Biochemist: The target is a bacterial TIGR02436 family protein, with this sequence: MNNEKRGILLDKSYAFAVRIAKLAKFLRENNEYVLNRQLLRSGTSIGALIREAEYAQSLSDFISKLSIALKEANETNYWISLLYDTDYLDKKMKDSFEKDCNEIIAILITSIKTSKTKVKGKAS

The starting nanobody, numbered sequentially along its chain, is: QLQLVESGGGLVQAGGSLRLSCTASGSANVMGWFRQGPGKEREFVAYIVIRLDETYYADSVKGRFTISRDNAKNTLYLQMNSLKSEDTAVYYCAAAASGVKEFDVWGKGTRVTVSS

This is the structural model for those sequences.
């Protein structure tokens, strides 16, 4: 992952984590005490794992950490959809949070593909 | 019981600006603005999710209208810029006391007329 994409990924994932933390607080204040914790954990783990990847021991370790971040982002979309289908979010809120999450997913997918190409080139 | 009182409506020329106010007697999860034009159904304009400090707009008003809140005065604002004749309507302040899907508290409305 080049420096420009790394900076974008770090900034977007942190901004998303802030939005998720505020949403979790909003859900608790509206008497949702269970799903908000799942959302908070998965939504904030994305950025944490991206920060861990900065100090990966190898390119394979880097791919592993970003792959886990991608799984957490996919799980976050699941919780957003569930909260919408259970009437804790409206359509505009759902779409807004999904848009941010999907932008991060797209960058993660591209970064993992690029890194896997580099691992394959080295192994040959 | 939560009560909403709108003010700031009036007659304004196209291209002009107007700021609507809505004073609330208590707290709500979501506050927003709706409008009903002559012979039309009531339509969504904008809302703010109070605890998130996040705003959402109808496509027809994005970039021209800004919703905001003064927490100290418990007052919701709608700044309307670049007004068009199709913005002519009665504007209603509304609130959802719980959740986000149903606006269950409504003001009496304030009339905005945009002349060409």

Every structure and binding effect we discuss is a prediction, not an experimental measurement.

What happens when the binder receives V49L and E54W?

Structural biologist: That mutant ranks far below the starting design, which remains the incumbent. Binder Val49 originally rests against target Phe26 and Met93, while Glu54 forms a salt bridge with target Arg19. The mutant has no reliable binding pose. Lost charge pairing or added bulk could be responsible, but the two replacements cannot be separated here.

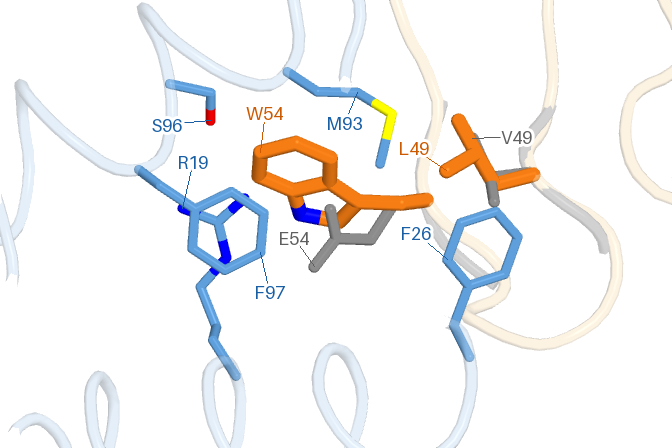
V49L and E54W are laid onto the earlier pose near target Arg19, Phe26 and Met93, with old side chains gray, new ones orange and target residues blue. Each close-up shows one of several predicted models, with close polar atoms joined by dashes; the text counts only contacts that most of the models share.

Biochemist: What about E54T alone?

Structural biologist: Predicted affinity is much lower. Threonine is short and neutral, so it cannot reproduce the salt bridge to target Arg19, and the binder's placement becomes uncertain. That suggests the charge pair is an important anchor.

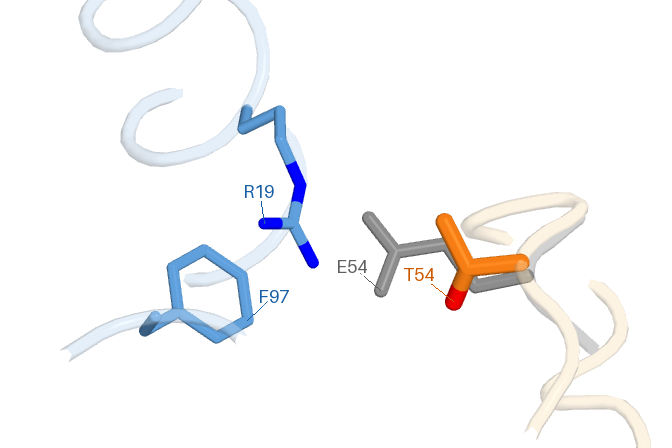
E54T is shown with target Arg19 and Phe97.

Biochemist: How do Y47F and L52F fare together?

Structural biologist: The calculation strongly disfavors them. Y47F removes the hydroxyl that lets binder Tyr47 hydrogen-bond to target Asp90. L52F puts a rigid ring where leucine fits against target Lys22, Leu23 and Phe26. Either could hurt, and there is no dependable pose to show the new contacts.

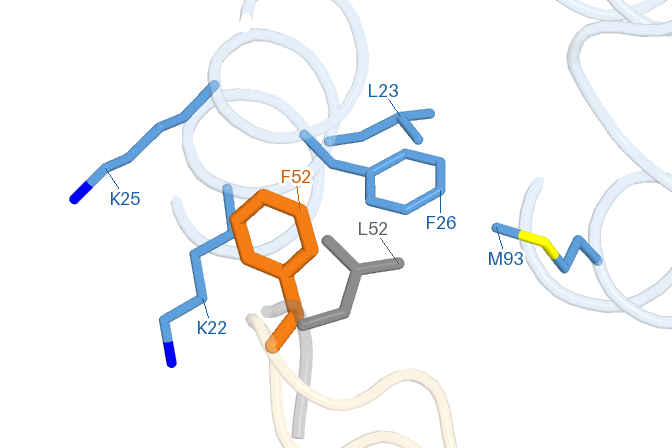
L52F is overlaid on the earlier pose beside target Lys22, Leu23 and Phe26.

Biochemist: What does Y56G do?

Structural biologist: It comes out far behind in the prediction. The binder's Tyr56 lies against target Lys92 and Met93, whose long side chains offer good surfaces for an aromatic ring. Glycine leaves nothing to cover them and also loosens the backbone, which may explain why no convincing complex emerges.

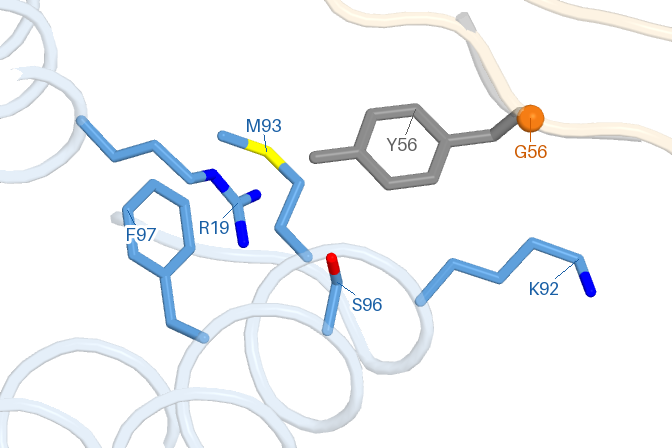
Y56G is placed on the earlier pose near target Lys92 and Met93.

Biochemist: And Y56H, which keeps a ring there?

Structural biologist: This ranks far below the incumbent too, with no trustworthy pose. Histidine is smaller and more polar than tyrosine, so it probably makes a poorer partner for the nonpolar parts of target Lys92 and Met93.

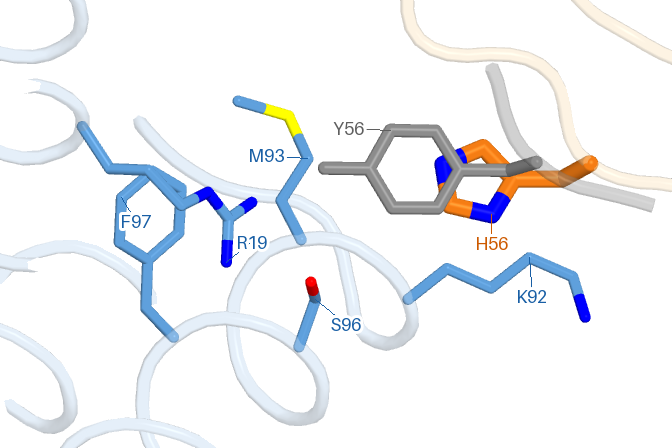
Y56H appears with target Arg19, Lys92 and Met93.

Biochemist: How about a hydrophobic side chain, with Y56I?

Structural biologist: The modelled interface deteriorates sharply, and the binding geometry is unresolved. Isoleucine is nonpolar but lacks tyrosine's flat face, reach and hydroxyl. Hydrophobicity alone seems insufficient beside target Lys92 and Met93.

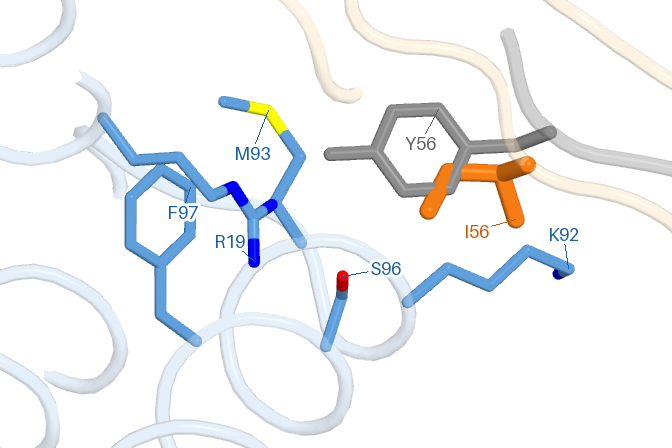
Target Lys92, Met93 and Phe97 are drawn around Y56I.

Biochemist: What is the result of E54R?

Structural biologist: Predicted affinity falls a long way. The replacement puts a positive charge where glutamate pairs with target Arg19, and the binder is no longer placed reliably. Repulsion is plausible, but neutral threonine also fares badly, so losing the acid may be enough.

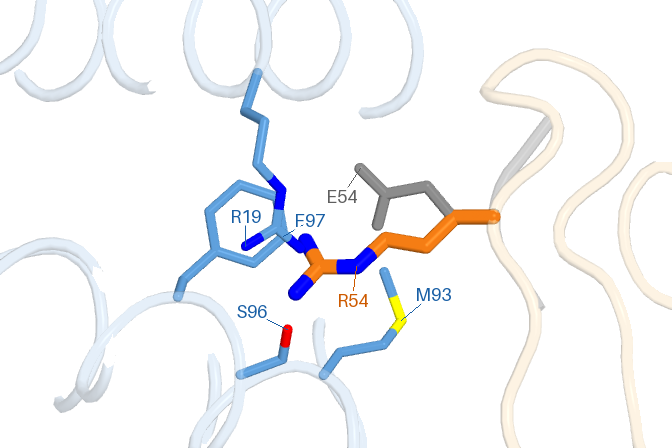
E54R is superimposed on the earlier pose near target Arg19 and Phe97.

Biochemist: Where does Y56V rank?

Structural biologist: Far lower than the incumbent, again without a settled pose. Valine is probably too short to span target Lys92 and Met93. Together with glycine, histidine and isoleucine, it suggests that this binder position needs something of tyrosine's size and shape.

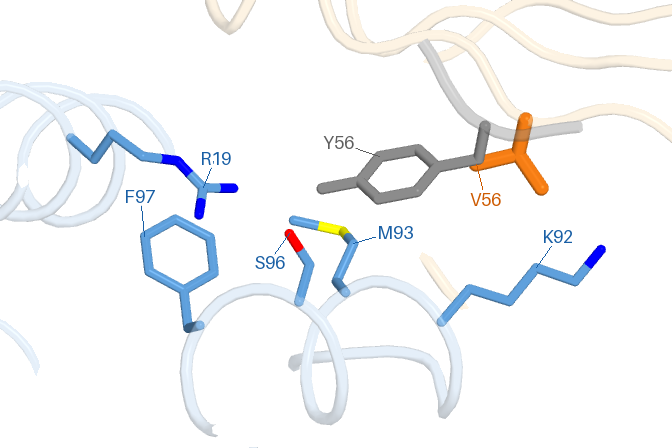
Y56V is shown beside target Lys92, Met93 and Ser96.

Biochemist: Suppose V49M is combined with L52D?

Structural biologist: The pair is heavily disfavored by the calculation. Methionine lengthens the side chain facing target Phe26 and Met93, while aspartate brings a charge to leucine's contact with target Lys22, Leu23 and Phe26. An acid could pair with the lysine, but burying it may be costly. No credible pose is available, and neither replacement can be singled out.

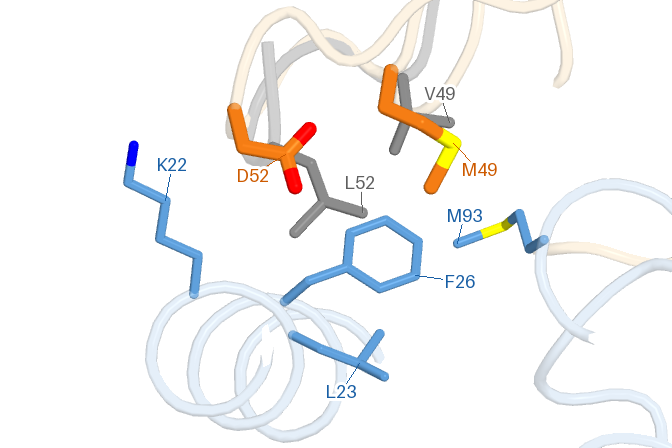
V49M and L52D are laid onto the earlier pose with target Lys22, Leu23, Phe26 and Met93.

Biochemist: And L52R with Y56F?

Structural biologist: That mutant falls far behind in the prediction, and its docking is uncertain. Arginine replaces a nonpolar contact with a positive charge near target Lys22. Phenylalanine keeps the ring that meets target Lys92 and Met93 but drops the hydroxyl. Because they change together, this does not establish that the hydroxyl is needed.

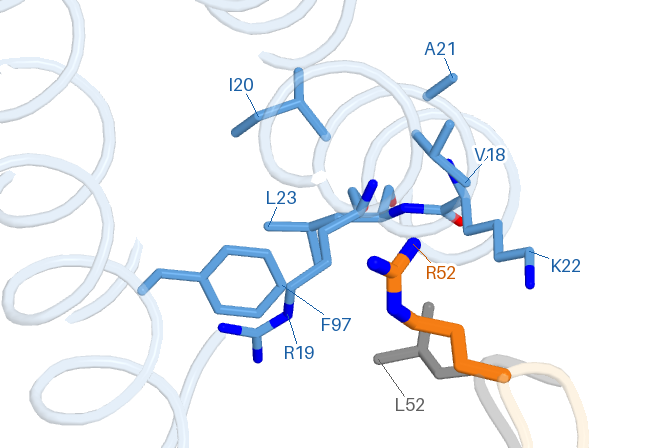
L52R is overlaid on the earlier pose near target Arg19, Lys22 and Leu23.

Biochemist: What does L52W do by itself?

Structural biologist: It ranks lower, though the drop is less severe than the preceding ones. Tryptophan preserves hydrophobic character but may be too bulky for leucine's place against target Lys22, Leu23 and Phe26. Its own contacts cannot be assigned with confidence.

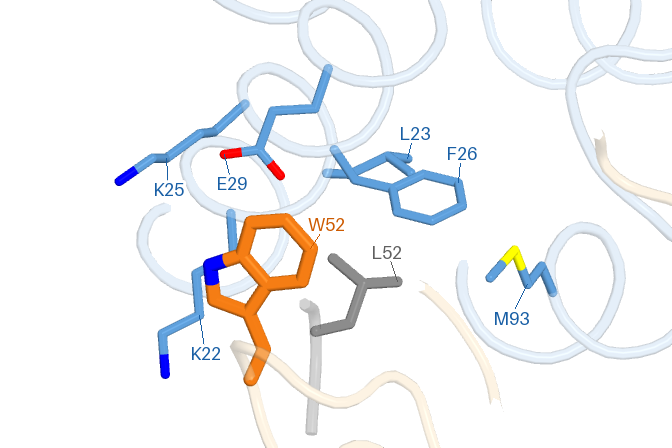
L52W appears with target Lys22, Leu23 and Phe26.

Biochemist: How does S98N compare?

Structural biologist: The modelled interface improves, and this mutant becomes the incumbent. Serine and asparagine both only graze target Asn30. Elsewhere, binder Val30 gains contact with target Phe26 as binder Val100 loses it, and binder Asn29 loses its hydrogen bond to target Asn30. The loops may settle differently, but these contacts do not clearly explain the gain.

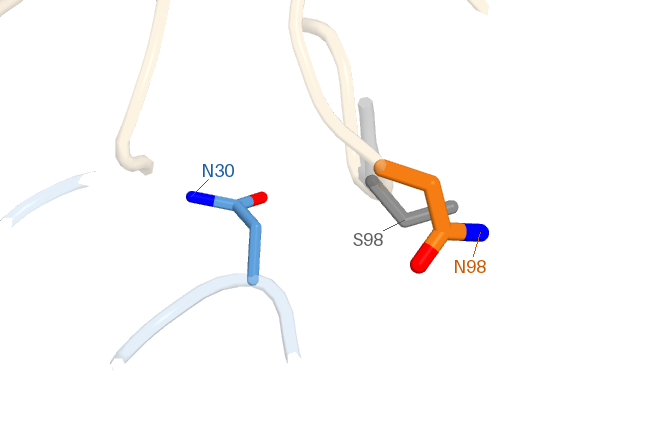
S98N is shown with target Asn30.

Biochemist: With Asn98 carried forward, what about Y47R and V100R?

Structural biologist: Predicted affinity is far lower. In the incumbent, Tyr47 touches and hydrogen-bonds to target Asp90, and Val100 sits against target Leu89, Asp90 and Met93. Arginines might seem suited to an acidic neighbor, yet no reliable pose results. Perhaps charge attraction cannot make up for the lost fit.

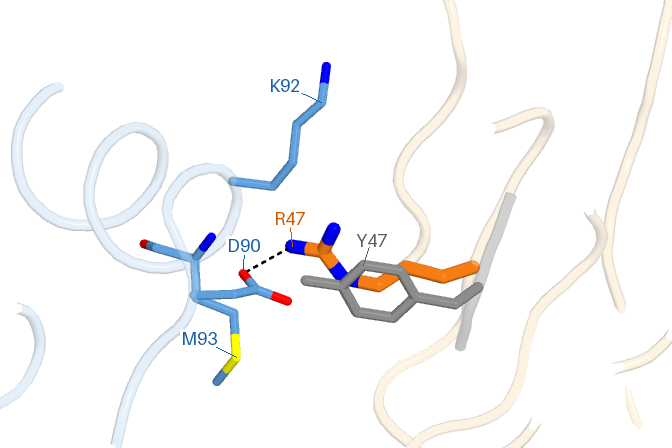
Y47R is drawn with target Asp90, Lys92 and Met93.

Biochemist: What comes of N29Q and G99Y?

Structural biologist: They come out ahead in the prediction, and both join the incumbent. Binder Asn29 only brushes the target, whereas the longer Gln29 lies against target Glu29 and hydrogen-bonds to its backbone and to target Asn30.

At binder position 99, glycine's backbone hydrogen bond to target Asn30 gives way to a tyrosine that contacts target Phe26, Asp90 and Met93, with hydrogen bonds to both the backbone and side chain of that aspartate. Binder Val100 loses contact with target Met93. Both replacements plausibly help through longer reach, but their individual shares are unknown.

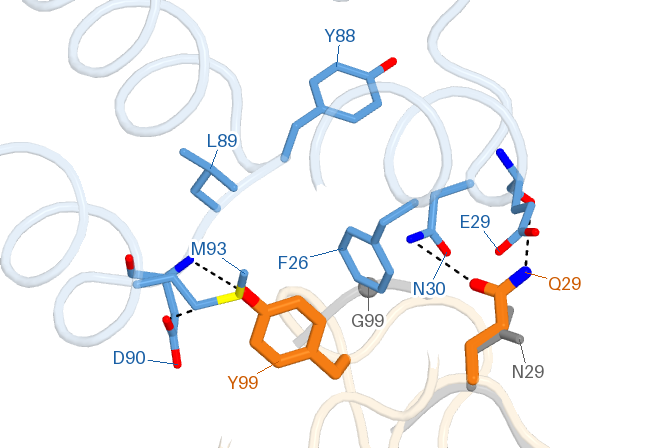
N29Q and G99Y are shown with target Phe26, Glu29, Asn30, Asp90 and Met93.

Biochemist: From there, how do Q29T and V30A do?

Structural biologist: The calculation disfavors them. Binder Thr29 touches target Phe26 but lacks glutamine's hydrogen bonds to target Glu29 and Asn30. Binder Ala30 makes no lasting contact, where valine reaches target Phe26. Binder Arg51 also loses its packing against target Lys25 and Phe26. Shortening both side chains appears to cost more than is recovered through new contacts elsewhere, such as binder Tyr47 with target Lys92.

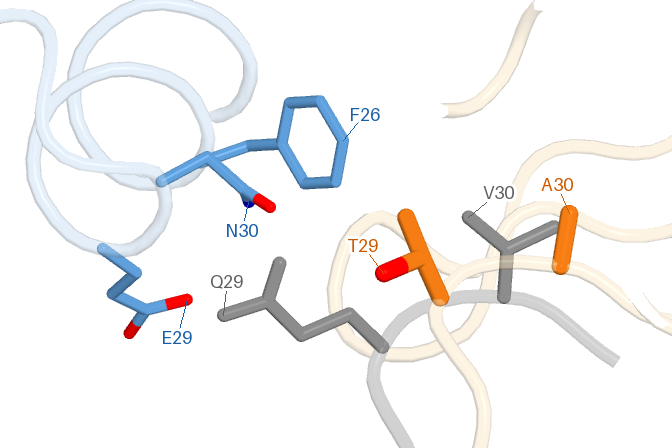
Q29T and V30A appear beside target Phe26, Glu29 and Asn30.

Biochemist: What about A97R together with V100T?

Structural biologist: This mutant ranks lower than the incumbent. Binder Ala97 only skims target Asn30, and arginine there finds no steady partner. Val100 nestles against target Asp87, Leu89 and Asp90, while the similarly sized but more polar threonine keeps just a glancing contact with Asp87.

Binder Tyr99 gains a hydrogen bond to the backbone of target Tyr88, but Gln29 loses its bond to the backbone of target Glu29, and binder Val30 leaves target Phe26. Reduced packing is a plausible cause, though either replacement could contribute.

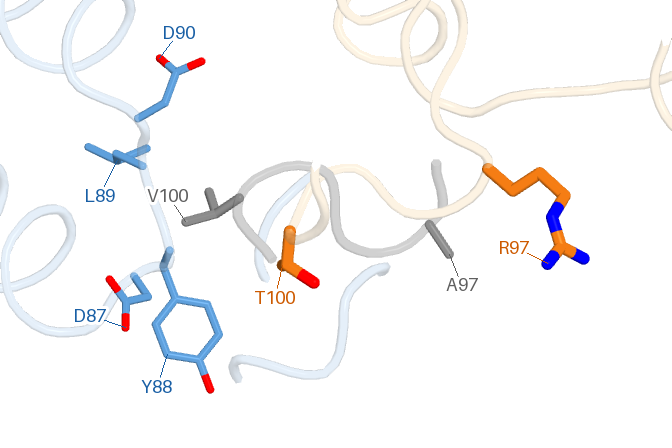
A97R and V100T are drawn with target Asp87, Tyr88, Leu89 and Asp90.

Biochemist: And Y47R paired with E54H?

Structural biologist: The modelled interface deteriorates greatly, leaving no well-defined pose. The mutant gives up both the tyrosine that bonds to target Asp90 and the glutamate that pairs with target Arg19. This fits the earlier losses at binder position 54, although the effect of Y47R is not isolated.

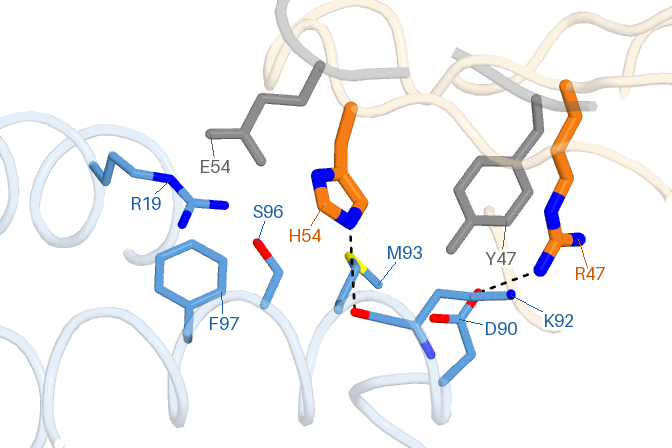
Y47R and E54H are shown with target Arg19, Asp90 and Lys92.

Biochemist: How does the prediction treat L52Q and V100K?

Structural biologist: They come out far behind. Binder Gln52 keeps leucine's contacts with target Lys22 and Phe26 and adds a hydrogen bond to target Glu29, but loses the incumbent's contact with target Phe97. Lys100 touches target Asp87 without a salt bridge and lacks valine's contacts with target Leu89 and Asp90.

Binder Val30 and Val49 also separate from target Phe26 and Met93, respectively, and Gln29 loses its bond to the target backbone. Together, these polar replacements seem to loosen packing across the site.

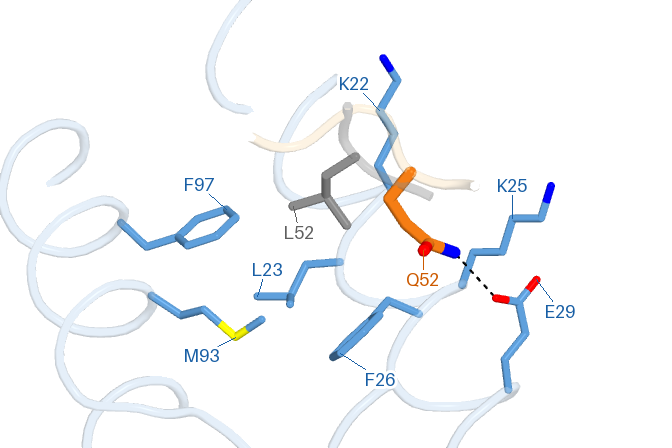
L52Q appears among target Lys22, Phe26, Glu29 and Phe97.

Biochemist: What happens with M31L and T55A?

Structural biologist: Predicted affinity is higher, so both are kept. Neither binder position contacts the target steadily, before or after, but a new salt bridge appears between binder Asp59 and target Lys92. The replacements may subtly adjust the nanobody's own packing, although the contacts do not reveal how, or which one matters.

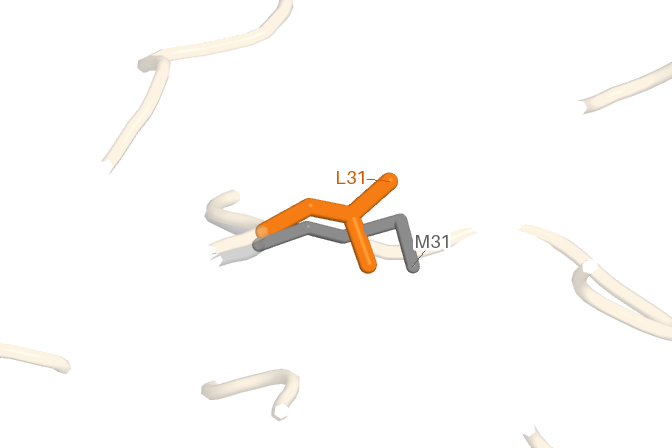
M31L is shown with no target residue close enough to be drawn.

Biochemist: Which design ranks highest overall?

Structural biologist: The one carrying N29Q, M31L, T55A, S98N and G99Y. It ranks far above the start, and its interface is predicted with confidence. Its sequence is: QLQLVESGGGLVQAGGSLRLSCTASGSAQVLGWFRQGPGKEREFVAYIVIRLDEAYYADSVKGRFTISRDNAKNTLYLQMNSLKSEDTAVYYCAAAANYVKEFDVWGKGTRVTVSS

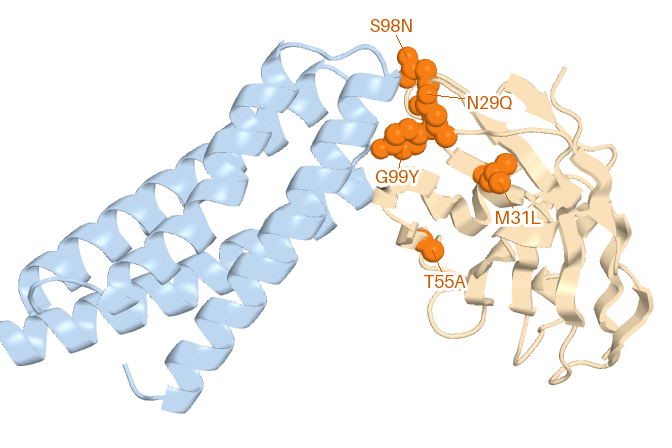
The whole final complex has the target in pale blue and the binder in pale orange, with side chains that differ from the start as orange spheres.

Biochemist: So what does this target want from a binder?

Structural biologist: The predictions favor moderately sized nonpolar side chains against the target's helices. Binder Val30, Val49 and Leu52 gather around target Phe26, with Val49 also reaching target Met93 and Leu52 reaching target Phe97. Binder Val100 covers the target loop at Asp87, Leu89 and Asp90.

Tyrosines suit the places where packing and hydrogen bonding meet. Binder Tyr47 and Tyr99 both engage target Asp90, while Tyr56 lies on target Lys92 and Met93 and, in the final design, hydrogen-bonds to target Arg19.

Around these, the favored design pairs binder Glu54 with target Arg19, binder Arg51 with target Glu29, and binder Asp59 with target Lys92. Binder Gln29 supplies a long amide for target Glu29 and Asn30.

The clearest things to avoid, judging from single replacements, are removing the acid at binder position 54, shrinking Tyr56 and putting tryptophan at 52. Polar or charged replacements at 52 and 100, larger residues at 49, shorter ones at 29 and 30, and loss of Tyr47 are also disfavored by the calculation, though that evidence comes only from paired replacements.